Substitutions in a minibinder against a putative nucleic-acid-binding protein from Hoeflea

Target sequence: MKRLAVDTNNLVRLLVRDDSTQWDTARALFEANHVVLVLSVLLETEWVLRSRFDYGRETISSLFDALARTEMVELHEPERTERVLAAYRAGMDFADAVHVSGVRAGESFATFDKDLARRAGSHFKTVSVELAS

Starting binder sequence: GERARAKAKQRFLDFAAIDAPIVTETYNRAMAASGDGSSPDAKELASLYRQIMALIKEGDLSKKGQLLRLYDRFFEVAQRI

Predicted starting complex, target first:
Amino acid sequence: MKRLAVDTNNLVRLLVRDDSTQWDTARALFEANHVVLVLSVLLETEWVLRSRFDYGRETISSLFDALARTEMVELHEPERTERVLAAYRAGMDFADAVHVSGVRAGESFATFDKDLARRAGSHFKTVSVELAS
Amino acid sequence: GERARAKAKQRFLDFAAIDAPIVTETYNRAMAASGDGSSPDAKELASLYRQIMALIKEGDLSKKGQLLRLYDRFFEVAQRI
């Protein structure tokens, strides 16, 4: 099988059945390939599902967890993505989790957001998080 | 063969796992919009939801066609609500 990275629109077509033809096309693509999911595509997909289709956190988290577990899907940066998914499931904003997850050992993450600093400290324990004042 | 059948079954189970939260979200939203759930469409949607979720739980590849036909009807009914 071919290893195929998909864009946000292809992923959304799989997860939102508002056009049965496009839904069928997306399923066929995922069935025929080893689909690679890039973290930035998941970030954009979360925003689309939440802002345009009014999906809640529980639904989006369940969808991404199911995708991460399927044989037909491979996560680009699987350890980073799994940490992001875990933080998101626990209530952290998806974009915040993505940003903090990209911070390397020896780097610090600065924010004005007290809730972000608290959540990052809980879910990304190896990251030094500084509340900007 | 046996390997191909096992792979086809695993893909069926993988899609069902992805489908379940989609169907549940659509169901919950449609039922919230329907008010008290007494309309013929709301009653049909509830019946379709139960049937879909039972087939997903069962995981029987031989019923894939039945499941896909239930999806078509389910989303059609939900859209009317």

All structures and binding effects described here are computed estimates and would need confirmation by experiment.

The first design puts alanine in place of the binder's Arg29 and leucine in place of Asp72, and the predicted verdict is an impaired binder. Arg29 in the first helix and Asp72 in the third form salt bridges with target Asp54 and Arg17, respectively. Both uncharged replacements give these up, probably explaining the decline. The starting sequence remains the baseline.

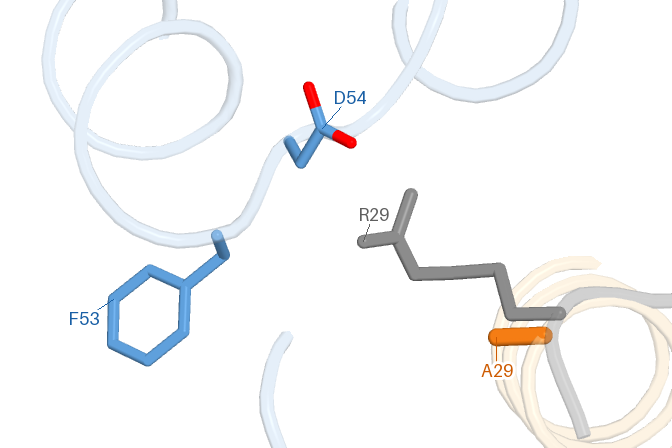
Alanine in place of Arg29 near target Phe53 and Asp54, with the old side chain gray, the new one orange and target residues blue. Each close-up shows one of several predicted models, with close polar atoms joined by dashes; the text goes by what most predictions agree on, which may be fewer bonds.

With asparagine in place of Asp19 and serine in place of Asp72, binding is expected to decrease sharply. Ser72 still hydrogen-bonds to target Arg17, but Asn19 loses the salt bridge to target Arg27. Neutral side chains seem poor partners for these arginines.

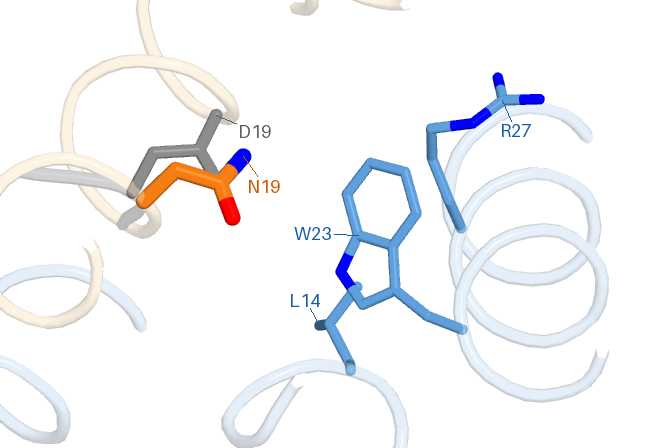
Asparagine in place of Asp19, with target Leu14, Trp23 and Arg27.

Should the binder carry arginine in place of Asp14 and methionine in place of Phe15, its predicted affinity falls steeply. Arg14 loses aspartate's contact with target Thr70 and its hydrogen bond to the Glu71 backbone. Met15 keeps most of phenylalanine's neighbors but trades target Glu31 for Leu14 and lacks the rigid ring.

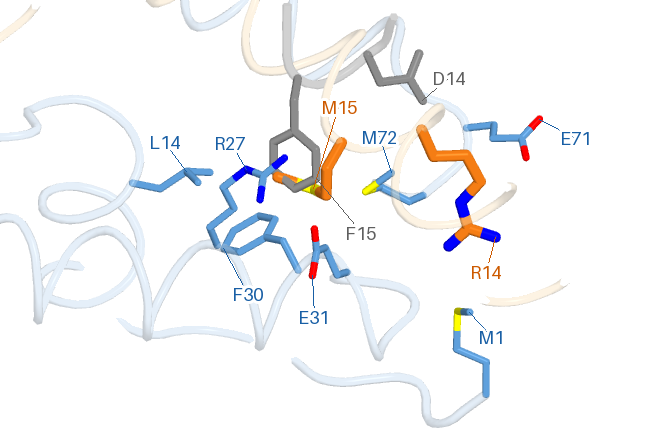
Arginine and methionine in place of Asp14 and Phe15, with target residues including Arg27, Phe30 and Glu71.

Glycine in place of Ala17, with asparagine in place of Asp19, gives a severely impaired binder in the prediction. Position 17 only grazes target Ala66 either way, although glycine can loosen a helix. The bridge to target Arg27 disappears again, and binder Phe15 loses several partners.

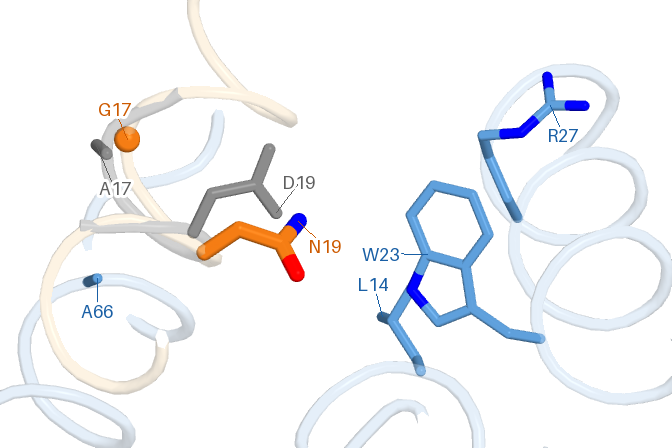
Glycine and asparagine in place of Ala17 and Asp19, with target Leu14, Trp23, Arg27 and Ala66.

Once histidine is in place of Gln10 and arginine in place of Lys64, binding is expected to drop far below the baseline. Yet His10 adds a hydrogen bond to target Glu71, and Arg64 forms a salt bridge with target Glu31. Although binder Phe15 exchanges target Met72 for Thr70, the contacts do not explain so large a decline.

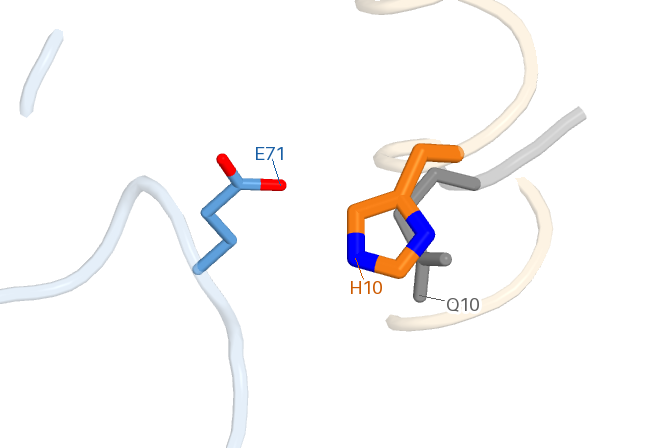
Histidine in place of Gln10, with target Glu71.

Should threonine stand in place of Asp14 and leucine in place of Ile22, predicted affinity falls greatly. Thr14 hydrogen-bonds to target Thr70 instead of the Glu71 backbone. Leu22 leaves target Leu15 and Leu63 for Trp23, suggesting that side-chain shape matters at this hydrophobic patch.

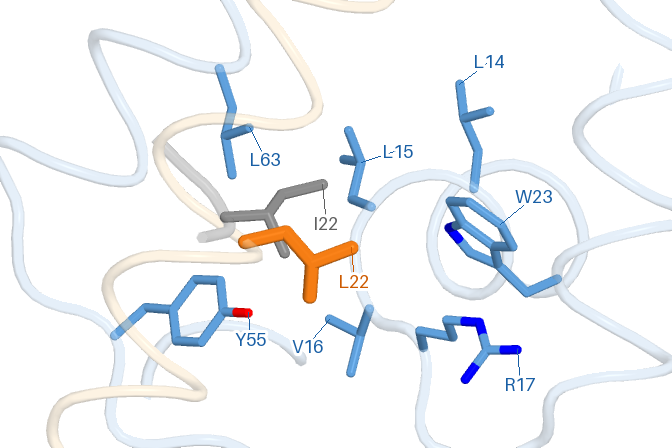
Leucine in place of Ile22, with target residues including Leu15, Trp23 and Leu63.

For glutamine in place of Asp19 and asparagine in place of Lys64, the computed verdict is a much poorer binder. Gln19 reaches target Trp23 and the Leu14 backbone but forfeits the Arg27 salt bridge, and binder Asp14 loses its contacts. Position 64 has little contact to lose, so the missing charge at 19 is the likelier cause.

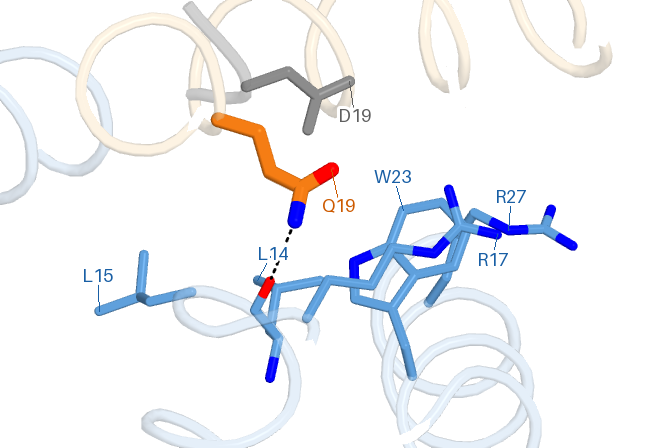
Glutamine in place of Asp19, with target residues including Leu14, Trp23 and Arg27.

With arginine in place of Gln10 and glutamine in place of Arg29, binding is expected to increase. Arg10 stays against target Glu71, now offering a complementary charge. Gln29 gives up the salt bridge but hydrogen-bonds to the backbones of both target Phe53 and Asp54, which may suit a neutral amide. Neither substitution can be credited alone, and both enter the baseline.

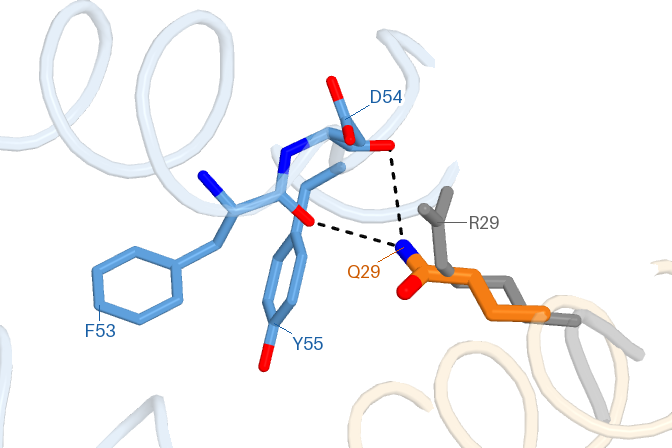
Glutamine in place of Arg29, with target Phe53, Asp54 and Tyr55.

Should the binder carry isoleucine in place of Pro21 and asparagine in place of Glu25, its predicted affinity holds about steady. Ile21 rests against target Ser62 and Leu63 as proline does, and Asn25 preserves the contact with target Tyr55 and the hydrogen bond to Thr59. The baseline is unchanged.

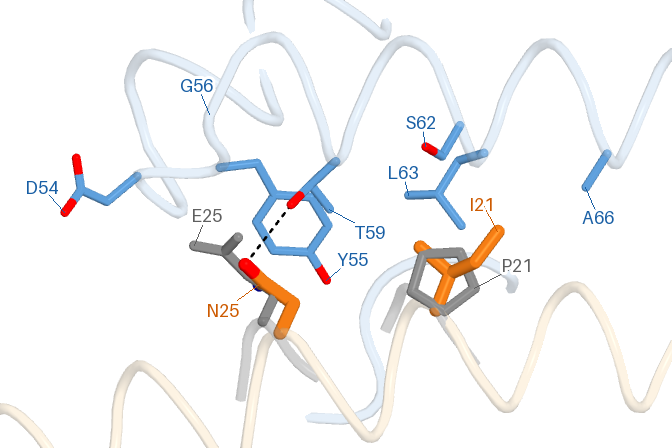
Isoleucine and asparagine in place of Pro21 and Glu25, with target residues including Tyr55, Thr59, Ser62 and Leu63.

Valine in place of Ile22, with leucine in place of Phe75, yields a predicted impairment. Val22 still meets target Leu15 and Leu63, while Leu75 keeps target Arg17 and adds Asp18. Both retain their partners, but the smaller side chains may bury less surface.

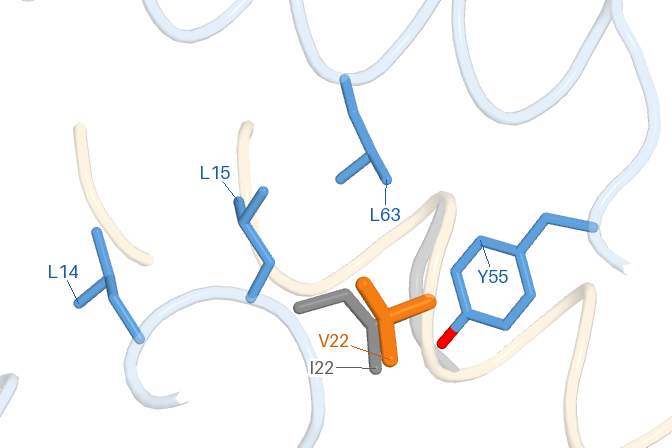
Valine in place of Ile22, with target Leu14, Leu15, Tyr55 and Leu63.

Once serine is in place of Ala17 and arginine in place of Glu25, binding is expected to decrease. Ser17 remains peripheral. Arg25 abandons the hydrogen bond to target Thr59 for the Phe53 and Asp54 backbones, while binder Gln29 loses its bonds there. The two apparently compete for one site.

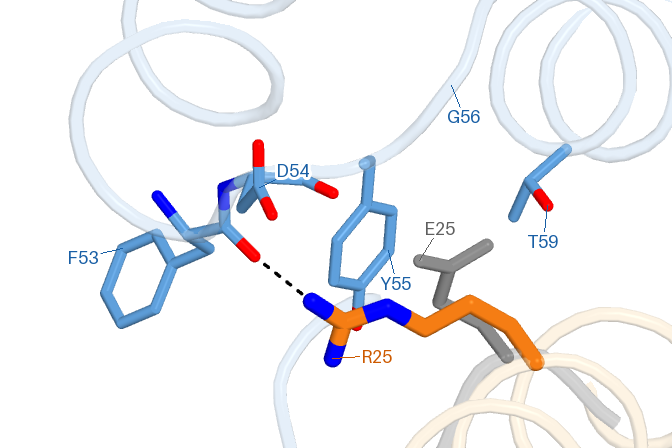
Arginine in place of Glu25, with target residues including Phe53, Asp54 and Thr59.

Should the binder carry glutamine in place of Arg11 and isoleucine in place of Pro21, its predicted affinity rises. Arg11 lies against target Glu31 and Met72, whereas Gln11 keeps Glu31 and hydrogen-bonds to its backbone. Ile21 retains proline's partners and may steady the helix by supplying a backbone NH. Its earlier pairing with Asn25 brings no gain, so the credit is uncertain. Both substitutions join the baseline.

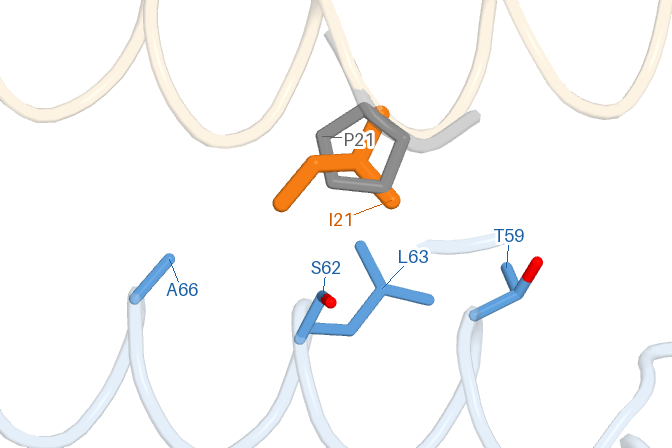
Isoleucine in place of Pro21, with target Thr59, Ser62, Leu63 and Ala66.

Valine in place of Phe15, with glutamine in place of Lys64, is predicted to impair binding. Valine seems too short for the ring's site, losing target Phe30 and only brushing Arg27 and Glu31. Gln64 also loses the salt bridge that lysine makes with target Glu31 in this baseline.

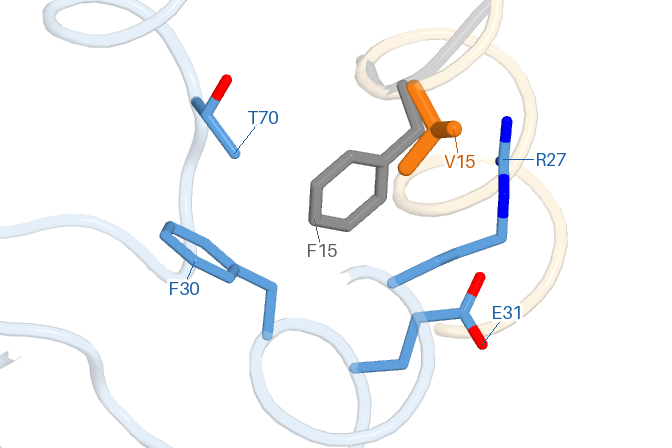
Valine in place of Phe15, with target Arg27, Phe30, Glu31 and Thr70.

With lysine in place of Gln11 and glutamine in place of Phe15, binding is expected to decrease. Lys11 keeps the hydrogen bond to the target Glu31 backbone but no longer nestles against that residue. Polar Gln15 retains only target Arg27, consistent with a preference for a large hydrophobic group.

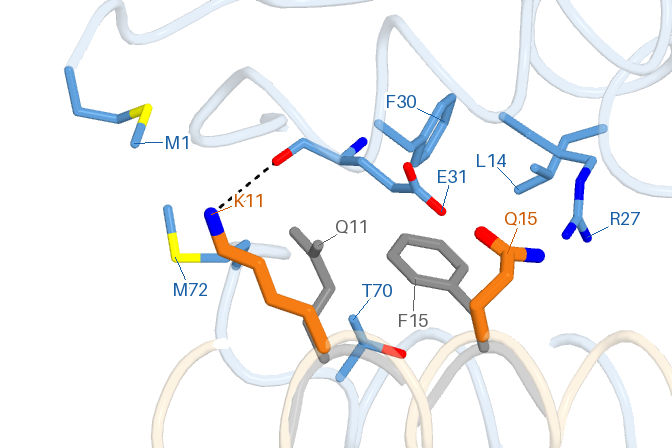
Lysine and glutamine in place of Gln11 and Phe15, with target residues including Arg27, Phe30 and Glu31.

Should aspartate stand in place of Lys7 and glutamine in place of Lys64, predicted affinity stays about level. Position 7 loses only a glancing contact with target Met1, while position 64 again loses its bridge to target Glu31. That bridge thus appears dispensable, pointing to Val15 as the likelier liability in the earlier pairing. Neither substitution is kept.

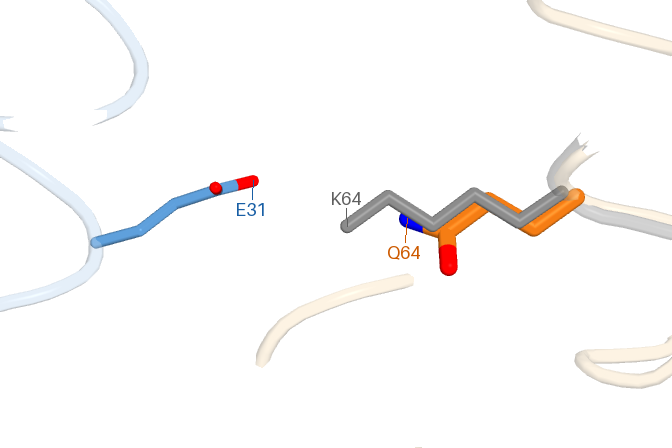
Glutamine in place of Lys64, with target Glu31.

For methionine in place of Asp14 and leucine in place of Gln29, the predicted verdict is a severely impaired binder. Met14 still touches target Thr70 and Glu71, but neither nonpolar side chain can reproduce its predecessor's hydrogen bonds to the target backbone. Binder Arg10 also loses its hold on target Arg69 and Glu71.

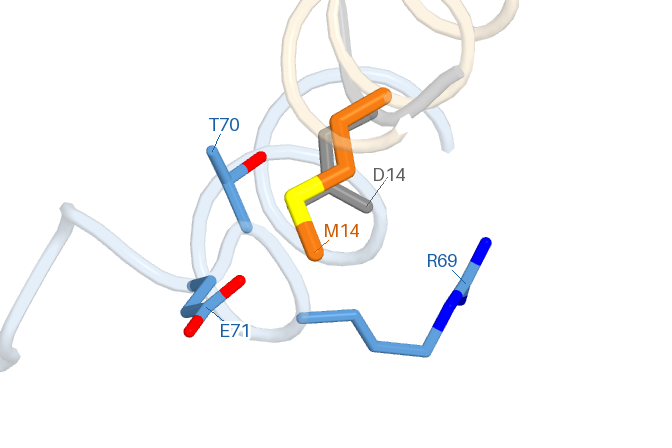
Methionine in place of Asp14, with target Arg69, Thr70 and Glu71.

Once tyrosine is in place of both Ile21 and Gln29, binding is expected to decrease sharply. Tyr21 gains no partners beyond target Ser62 and Leu63. Tyr29 loses the backbone hydrogen bonds to target Phe53 and Asp54, perhaps because its ring cannot position a donor as glutamine does.

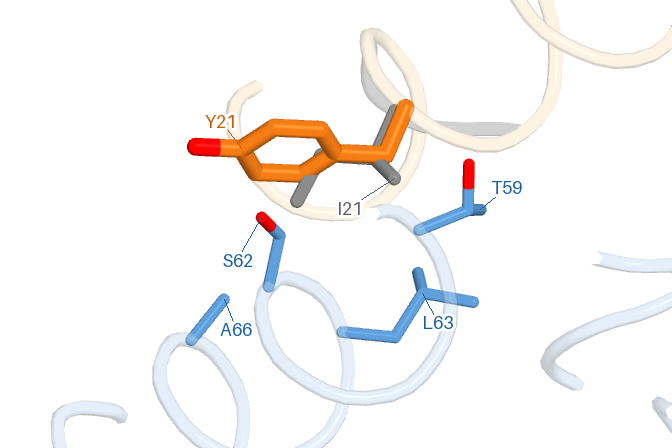
Tyrosine in place of Ile21, with target Thr59, Ser62, Leu63 and Ala66.

The best design overall carries Arg10, Gln11, Ile21 and Gln29. It is predicted to bind far better than the starting binder, and its interface is modelled with confidence.

Final binder sequence: GERARAKAKRQFLDFAAIDAIIVTETYNQAMAASGDGSSPDAKELASLYRQIMALIKEGDLSKKGQLLRLYDRFFEVAQRI

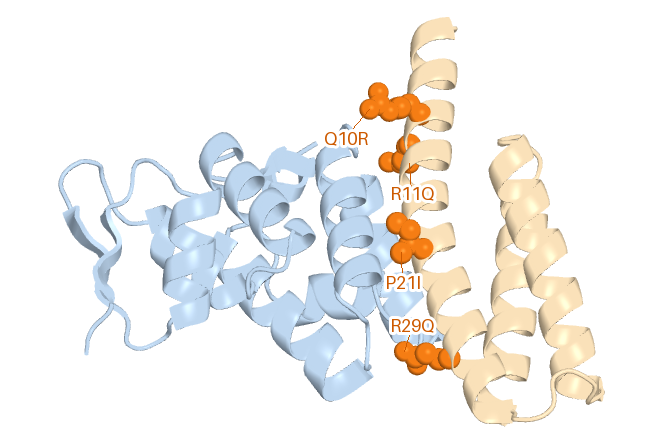
The final complex, with the target pale blue, the binder pale orange and side chains that differ from the start as orange spheres.

Although paired substitutions leave individual contributions uncertain, the predictions favor a first helix with a hydrophobic middle and polar anchors. Binder Phe15 covers target Arg27, Phe30 and Glu31, Ile18 meets Ala66 and Leu67, Ile21 meets Ser62 and Leu63, and Ile22 meets Leu15. Binder Arg10 and Asp19 pair with the opposite charges of target Glu71 and Arg27. Binder Gln11, Asp14 and Gln29 hydrogen-bond to the target backbone at Glu31, Glu71 and Phe53–Asp54, respectively, while position 25 appears to accept glutamate or asparagine beside target Thr59. On the third helix, binder Asp72 and Phe75 engage target Arg17, and Leu68 and Tyr71 contact Trp23.

The predictions disfavor neutralizing the binder's Asp19 or Asp72, replacing Asp14 or Phe15, reshaping Ile22, placing arginine at 25, and putting nonpolar or aromatic side chains at 29.